# An antibody Fv against Nostocaceae flagellin

The target is flagellin from Nostocaceae, possibly a single domain of it: MAEPTLAAVFGANATQDANTLTISKADLTGLTASANNTAESLLVAIILQAKLSLNATNFDSNIDQSIVVDTGYTSFITRGTDNTGYRTDQLTVSLSKVDTNSTINPDNY

The starting Fv, numbered sequentially along each chain, is: VH: EVQLQQSGPELVKPGASVKISCKASGYTFTNYTMNWVKQSHGKNLEWIGLITPGNGGTRYNQKFKGKATLTVDKSSRTAYMELLSLTSEDSAVYYCARFGNFKNDEHVWGAGTTVTVSS VL: DIQMTQTTSSLSASLGDRVTISCRASQDIDKRLHWYQQKPDGTVNLLIFYTSELQSGVPSRFSGSGSGTDYSLTISNLEQEDIATYFCQQLESIPLTFGGGTKLEIK

Backbone model:
């Protein structure tokens, strides 16, 4: 059993040093990489990439996995003064740690 | 607890209209859409549409455009559906439903309002 | 519009049986499918969301599976309280269409 790797979570060419995490946009499933990707587009791509390995099946078989990314509900709403139709798709992130305090601290995962 | 209380049964004549109500309690009314569903012959379920209570915006099944009109009164936390130009095909049980938005939200349906169109 | 088909409109089974109810979509719905139970008194409850996720408070004898266009609900160890009509609903696109329903009776 081992911690999920950078490659499994962030893509094959992910690396880090003391100051930075480097993710290759080309490794992010579903993203069309460009110099002008929006911040929200990049976040979605990173979450979807992480979901490939941080699933419930892997969590159940690996005590060192702390995070599960799952699909939630789809809903339909209207927004704005024009009442434009929107679809809302949900992804959930469950964070599991030994029960010692209630604060979500990234260092504990 | 989330509850949806629907108005009572309606017996109406062809060509008339009817307005049925759905009073919500136990949650923040403006945070969830209200959906309406028709059940014909005790079996066939058809989604009619939804309303977003915060802005009154609606989305309809194309089949029910012109037949059904959805509105809300935020102050009384009540959703309404008006059915126009009733025919025998409109005889059904009509449900309001608050679908959940987040994992582990309840999906709550009202008890239904029976509309009977008879000549 | 996406059509949802439940080809079995009714079935009869014995207490303790395992039954499977099928639901087919006219196009890929990417697992965006819910299962509902409608009791004889008209009460409607969500059982399964997103194909296989068990709604809170629903007994584990209910399970769901499927992908693409083909989906199923399985009920193990049937109990008297499981007398109901079961509906699938797709949430891939508006209108949010339902299957025709499968009425379950226990003999």
């Amino acid at each position: 059993m081992a911690e999920p790797t950078l490659a499994a979570v962030f893509g094959a060419n992910a690396t880090q040093d003391a100051n930075t995490l480097t993710i290759s946009k080309a490794d992010l499933t579903g993203l069309t990489a460009s110099a002008n990707n929006t911040a929200e587009s990049l976040l979605v791509a990173i979450i979807l990439q992480a979901k490939l390995s941080l699933n419930a099946t892997n969590f159940d078989s690996n005590i060192d996995q702390s995070i599960v990314v799952d699909t939630g509900y789809t809903s339909f709403i209207t927004r704005g003064t024009d009442n434009t139709g929107y679809r809302t798709d949900q992804l959930t992130v469950s964070l599991s740690k030994v029960d010692t305090n209630s604060t979500i601290n990234p260092d504990n995962y | 607890e989330v509850q949806l209380q629907q108005s009572g049964p309606e017996l109406v004549k062809p060509g008339a209209s009817v307005k049925i109500s759905c009073k919500a309690s136990g949650y923040t009314f403006t945070n969830y859409t209200m959906n309406w569903v028709k059940q014909s012959h005790g079996k066939n379920l058809e989604w009619i549409g939804l309303i977003t209570p915060g802005n009154g915006g609606t989305r309809y099944n194309q089949k029910f455009k012109g037949k059904a009109t959805l509105t809300v009164d935020k102050s009384s936390r009540t959703a309404y559906m008006e059915l126009l130009s009733l025919t025998s095909e409109d005889s059904a049980v009509y449900y309001c439903a608050r679908f959940g938005n987040f994992k582990n939200d309840e999906h709550v349906w009202g008890a239904g309002t029976t509309v009977t169109v008879s000549s | 519009d996406i059509q949802m088909t439940q080809t079995t409109s009714s079935l009869s089974a014995s207490l303790g049986d395992r039954v499977t109810i099928s639901c087919r979509a006219s196009q890929d719905i990417d697992k965006r499918l819910h299962w509902y139970q409608q009791k004889p008194d008209g009460t409607v409850n969500l059982l399964i969301f997103y194909t296989s996720e068990l709604q809170s408070g629903v007994p584990s004898r209910f399970s769901g599976s499927g992908s693409g266009t083909d989906y199923s609900l399985t009920i193990s160890n049937l109990e008297q309280e499981d007398i109901a009509t079961y509906f699938c609903q797709q949430l891939e696109s508006i209108p949010l269409t339902f299957g025709g329903g499968t009425k379950l009776e226990i003999k």

All structures and outcomes here are computed by a structural model, and none has been verified by measurement.

## CDR-H3 and the light-chain framework

Carrying heavy-chain Gly100Pro/Asn101Tyr and light-chain Phe49Trp, the binder is predicted to attach more firmly than the starting design. In CDR-H3, Pro100 rests against target Tyr73, which glycine only grazed. Tyr101 keeps the backbone hydrogen bond to target Gln90 and adds packing against that residue and Ser75. The larger framework ring, Trp49, extends its reach from target Gly72 and Tyr73 to Thr71.

Heavy-chain Lys103, Asp105 and His107 give up contacts with target Gln90 or Tyr73, but the added packing seems to outweigh this. No substitution can be credited alone, and all three go into the running best.

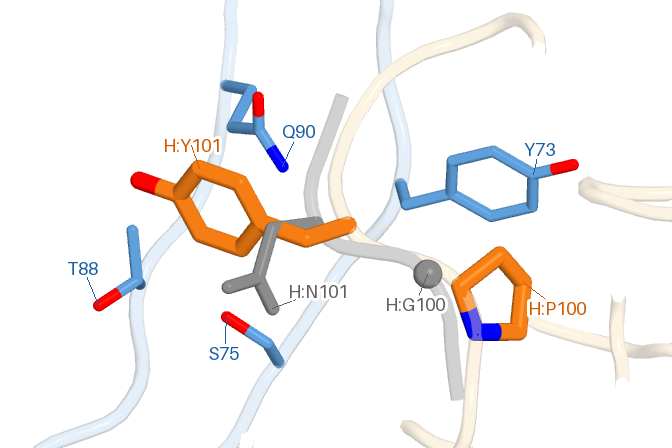
Heavy-chain Asn101Tyr and Gly100Pro near target Tyr73, Ser75 and Gln90, with old side chains gray, new ones orange and target residues blue. These views use one predicted model apiece and draw its polar contacts as dashes; a bond that most other predictions lack is treated as absent in the text.

The heavy-chain Thr52Asp/Tyr101Lys and light-chain Trp49Phe change badly hurts predicted binding. The model cannot place this mutant with confidence, so we know only what was replaced: the hydroxyl of Thr52, which hydrogen-bonded to target Thr78, and both newly installed rings. Lost aromatic packing is a plausible cause.

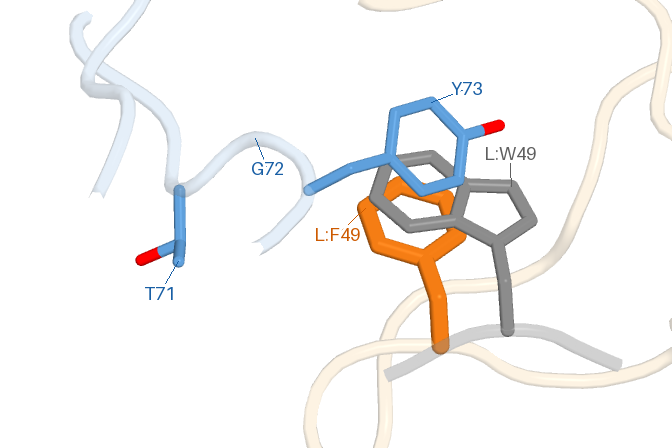
Light-chain Trp49Phe beside target Thr71, Gly72 and Tyr73.

## Side chains facing target Thr71 to Ile77

Heavy-chain Thr33Val with light-chain Ile94Phe puts computed binding far below the running best. Thr33, in CDR-H1, lay against target Ile77, and Ile94, in CDR-L3, against target Phe76. Valine is about the size of threonine, so I suspect that the phenylalanine crowds Phe76, but there is no reliable pose to check.

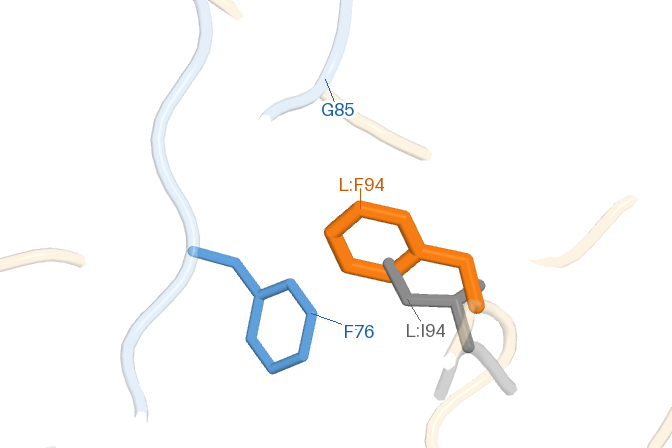
Light-chain Ile94Phe with target Phe76 and Gly85.

With heavy-chain Pro100Met and light-chain Arg32Lys/Tyr50Leu, the binder is expected to attach much less firmly. Arg32, in CDR-L1, hydrogen-bonded to target Thr74 and formed a salt bridge with Asp89, while Pro100 and Tyr50 covered target Tyr73 and Thr71. Lysine keeps the charge, but the two rings give way to flexible side chains. No dependable complex emerges to show which matters.

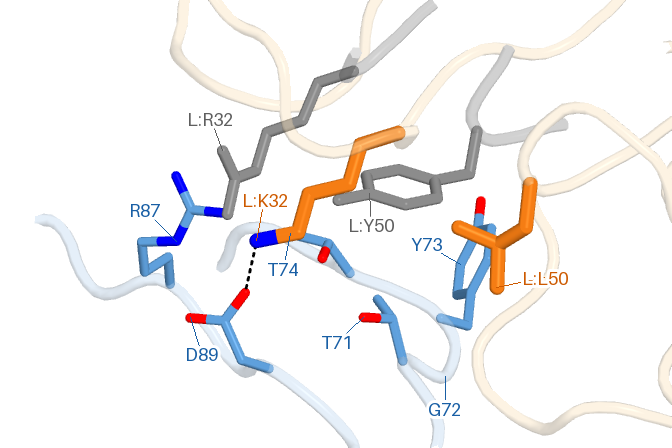
Light-chain Arg32Lys and Tyr50Leu near target Thr71, Thr74, Arg87 and Asp89.

Combining heavy-chain Thr33Ala/Tyr101Leu with light-chain Arg32Phe also hurts modelled binding severely. Alanine offers target Ile77 less surface, leucine removes the ring lying on target Ser75 and Gln90, and phenylalanine can supply neither of the arginine's polar interactions. The pose is too uncertain to assign blame.

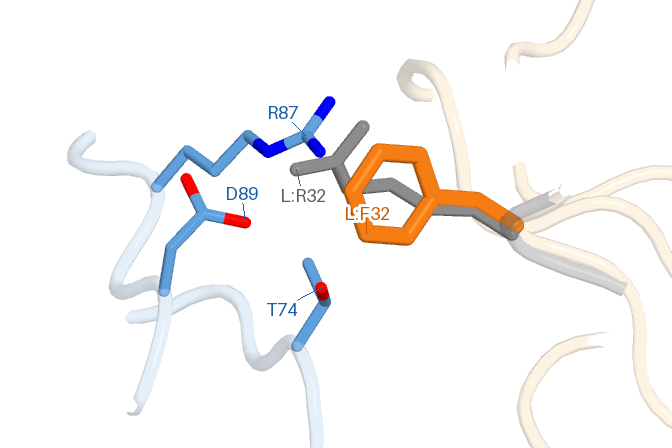
Light-chain Arg32Phe with target Thr74, Arg87 and Asp89.

For heavy-chain Thr33Glu with light-chain Arg32Asn, predicted binding is about level with the running best. Glu33 packs against target Phe76 as well as Ile77. Asn32 keeps the hydrogen bond to target Thr74 and loses the salt bridge to Asp89, but it also removes a positive charge from beside target Arg87, so the effects may cancel. Elsewhere, heavy-chain Asn55 gains a hydrogen bond to the backbone of target Thr78, and heavy-chain Lys103 lets go of target Asp70. Neither substitution is kept.

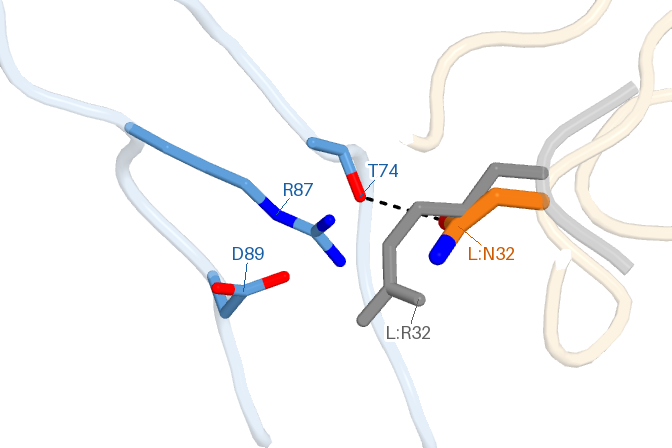
Light-chain Arg32Asn with target Thr74, Arg87 and Asp89.

## Around target Asp70, Tyr73 and Gln90

Carrying heavy-chain Tyr101Met and light-chain Trp49Arg/Leu91Asn, the binder is predicted to hold far less firmly, and it finds no settled pose. Leu91, in CDR-L3, only brushed target Thr74, Phe76 and Arg87. The likelier culprits are Met101 and Arg49, which put flexible side chains where flat rings lay against the target.

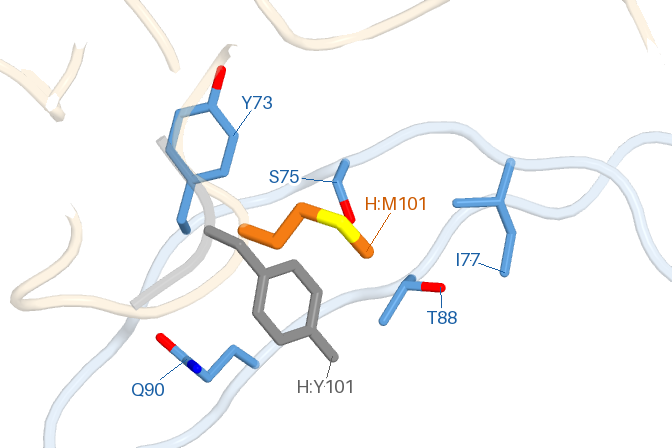
Heavy-chain Tyr101Met near target Tyr73, Ser75 and Gln90.

The heavy-chain Lys103Tyr and light-chain Trp49Leu change hurts predicted binding. Tyrosine cannot make the salt bridge from Lys103 to target Asp70, and leucine is probably too small to span target Thr71 to Tyr73 as tryptophan did. The model offers no trustworthy arrangement to test either idea.

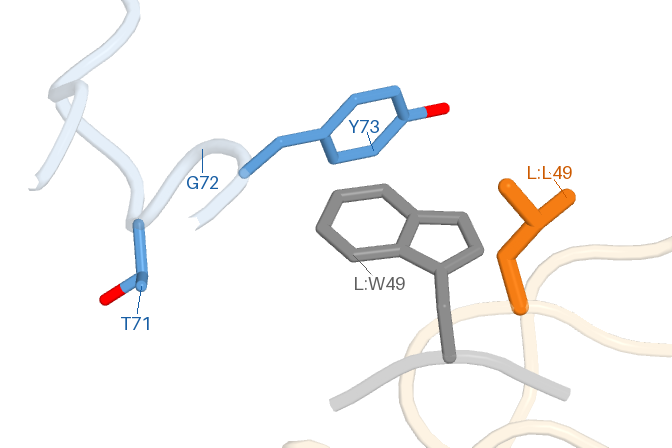
Light-chain Trp49Leu beside target Thr71, Gly72 and Tyr73.

Heavy-chain Thr52Asp with light-chain Glu53Lys raises computed binding above the running best. Glu53, in CDR-L2, held a negative charge close to target Asp70. Lysine turns that repulsion into a salt bridge, displacing the one from heavy-chain Lys103, and also packs against target Thr71. In CDR-H2, Asp52 loses the threonine's hydrogen bonds to target Thr78, although neighbouring Asn55 picks up that residue's backbone.

Light-chain Leu91 settles onto target Thr74 as light-chain Arg32 loses its hydrogen bond there, and heavy-chain Thr33 leaves target Ile77. The charge reversal is the most natural explanation for the gain, though it is not tested alone. Both substitutions join the running best.

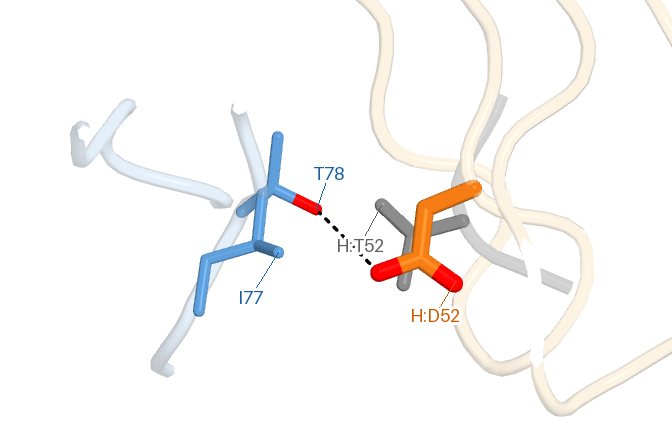
Heavy-chain Thr52Asp with target Ile77 and Thr78.

With heavy-chain Tyr101Gln/Phe102Tyr and light-chain Trp49Phe, the binder is expected to attach less firmly. Gln101 keeps its contact with target Ser75 and its backbone hydrogen bond to Gln90, but no longer packs against Gln90. Tyr102 stays peripheral, and Phe49 covers target Gly72 and Tyr73, as tryptophan does in the current running best. This points to the missing ring at 101, which a new hydrogen bond from heavy-chain Asp52 to the backbone of target Thr78 does not make up for.

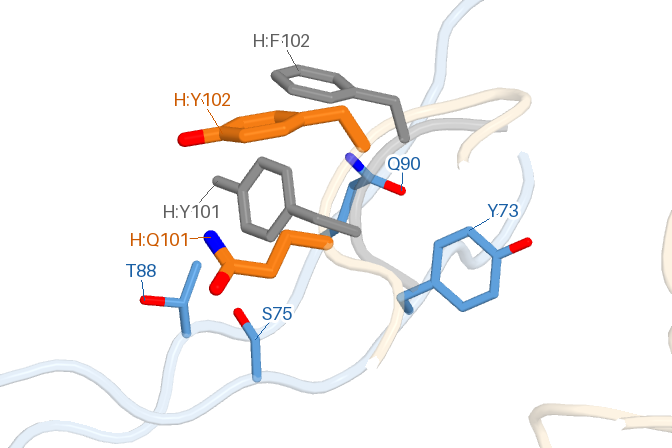
Heavy-chain Tyr101Gln and Phe102Tyr near target Tyr73, Ser75 and Gln90.

The heavy-chain Phe102Tyr/Lys103Pro and light-chain Leu91Asn change is roughly neutral for predicted binding. Positions 102 and 103 only skim the target around Tyr73, before and after. Asn91 exchanges packing on target Thr74 for a hydrogen bond to its backbone, apparently an even trade. Light-chain Arg32 regains its hydrogen bond to that threonine, while light-chain Lys53 slips off target Thr71. The running best stands.

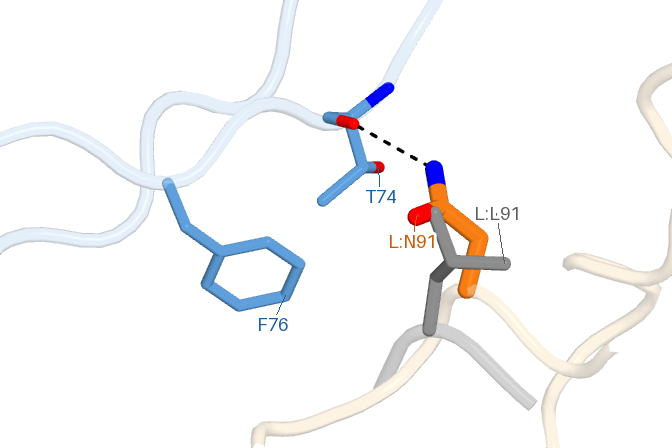
Light-chain Leu91Asn with target Thr74 and Phe76.

## The light-chain CDRs

Heavy-chain Gly56Thr with light-chain Arg32Ile/Leu91Asn leaves modelled binding about flat, and the mutant is set aside. Position 56 makes only glancing contact with target Asn83 either way, and Asn91 again finds the backbone of target Thr74. Ile32 gives up most of the arginine's contacts, including the salt bridge to target Asp89. As with asparagine, relief from repulsion by target Arg87 may offset the loss.

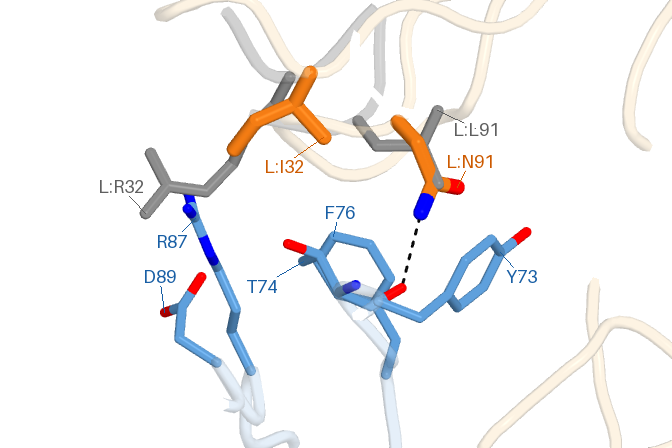
Light-chain Arg32Ile and Leu91Asn near target Thr74, Phe76, Arg87 and Asp89.

Carrying light-chain Tyr50Leu/Ile94Leu, the binder is predicted to attach less firmly. Leu94 still packs against target Phe76, but Leu50 merely grazes target Thr71 to Thr74, where the tyrosine lay squarely on Thr71. That makes position 50 the likelier cause. Heavy-chain Asn55 also loses its hydrogen bond to the backbone of target Thr78, while light-chain Arg32 gains one to target Thr74.

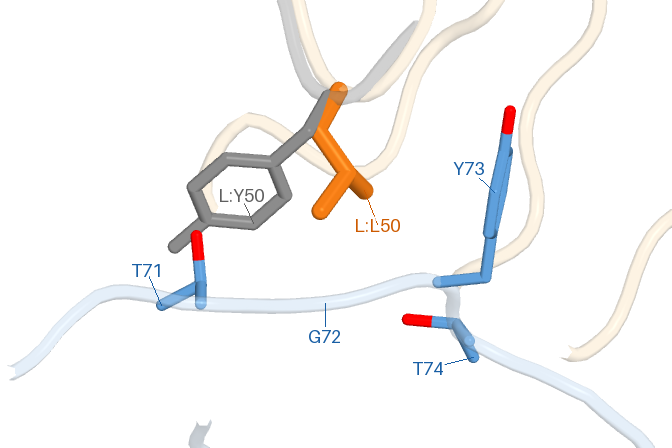
Light-chain Tyr50Leu beside target Thr71, Gly72, Tyr73 and Thr74.

The heavy-chain Pro100Gly and light-chain Arg32Lys/Lys53Asp change sharply hurts computed binding, leaving no credible pose. Glycine removes the proline's packing on target Tyr73, and aspartate would put a negative charge back beside target Asp70. Both undo features of earlier gains. Lys32 may also fit between target Arg87 and Asp89 less well than arginine, but its share cannot be separated.

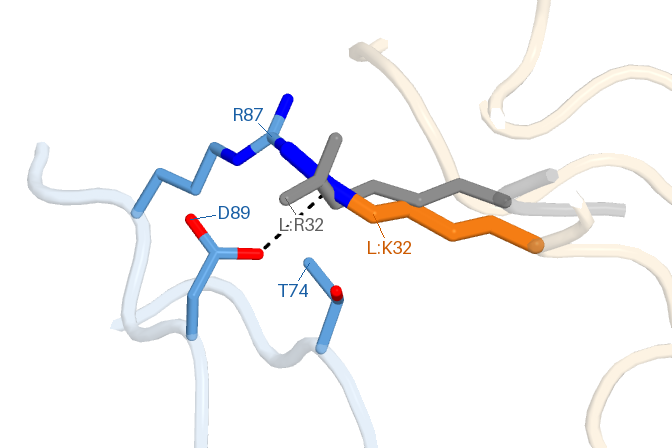
Light-chain Arg32Lys with target Thr74, Arg87 and Asp89.

Heavy-chain Phe102Tyr with light-chain Thr51Ser/Ile94Val lifts predicted binding above the running best. Tyr102 still only brushes target Tyr73, position 51 has no steady contact before or after, and Val94 packs against target Phe76 as isoleucine did. Heavy-chain Leu50 and light-chain Arg32 actually lose their packing on target Phe76 and Thr74, respectively. The contacts do not explain this gain, but all three substitutions are carried forward.

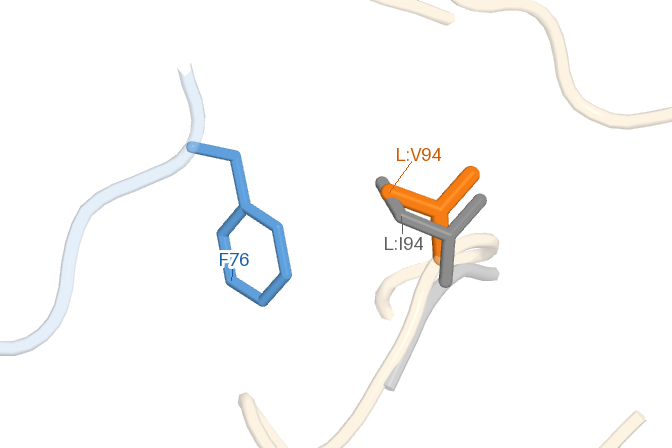
Light-chain Ile94Val with target Phe76.

With heavy-chain His107Asp and light-chain Leu91Asn, the binder is expected to attach about as firmly as the running best. Neither residue at 107 engages the target steadily, and Asn91 repeats its trade of packing for a backbone hydrogen bond at target Thr74. Heavy-chain Leu50 and Arg59 and light-chain Arg32 pick up contacts with target Phe76, Tyr86 and Thr74, respectively, to no net benefit. The pair is not kept.

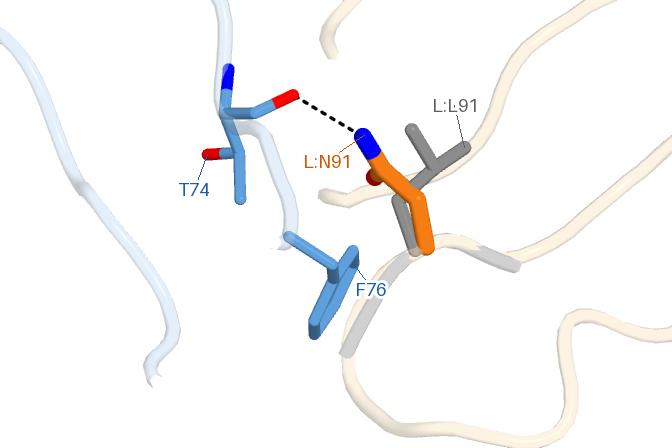
Light-chain Leu91Asn with target Thr74 and Phe76.

## The interface as a whole

The best design carries heavy-chain Thr52Asp/Gly100Pro/Asn101Tyr/Phe102Tyr and light-chain Phe49Trp/Thr51Ser/Glu53Lys/Ile94Val. It is predicted to bind far better than the starting Fv, with moderate confidence in the modelled interface.

Its sequence is: VH: EVQLQQSGPELVKPGASVKISCKASGYTFTNYTMNWVKQSHGKNLEWIGLIDPGNGGTRYNQKFKGKATLTVDKSSRTAYMELLSLTSEDSAVYYCARFPYYKNDEHVWGAGTTVTVSS VL: DIQMTQTTSSLSASLGDRVTISCRASQDIDKRLHWYQQKPDGTVNLLIWYSSKLQSGVPSRFSGSGSGTDYSLTISNLEQEDIATYFCQQLESVPLTFGGGTKLEIK

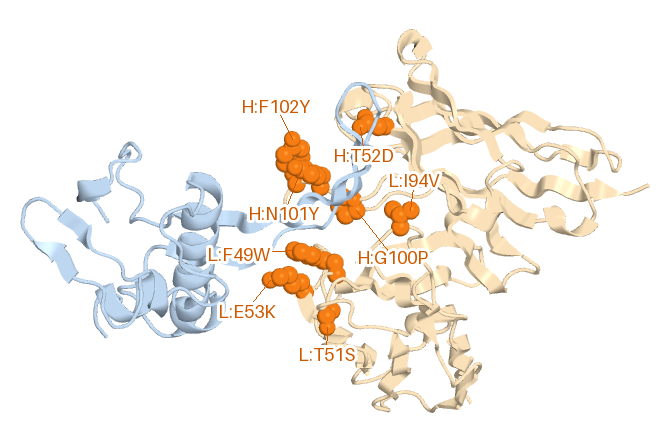
The whole final complex, with the target pale blue, the binder pale orange and side chains that differ from the start as orange spheres.

The predictions favor rings laid against the target from Thr71 to Ser75: light-chain Trp49 over Thr71 to Tyr73, light-chain Tyr50 on Thr71, heavy-chain Pro100 on Tyr73, and heavy-chain Tyr101 on Ser75 and Gln90. Every mutant that replaces one of these fares worse, though always alongside other substitutions. They also favor a positive charge at light-chain 53, facing target Asp70, and modest aliphatic side chains at light-chain 94 and 96, against target Phe76.

Polar contacts complete the site. Heavy-chain Asp52 and Asn55 hydrogen-bond to target Thr78, light-chain Gln55 hydrogen-bonds to target Tyr73, and light-chain Glu92 pairs with target Arg87, although only position 52 among these was varied. Light-chain 91 appears to accept leucine or asparagine. Light-chain Arg32 can give way to asparagine or isoleucine, probably because it attracts target Asp89 while repelling Arg87.

What the predictions disfavor is an acid next to target Asp70, smaller or more flexible replacements for the rings and, more tentatively, a bulky aromatic at light-chain 94.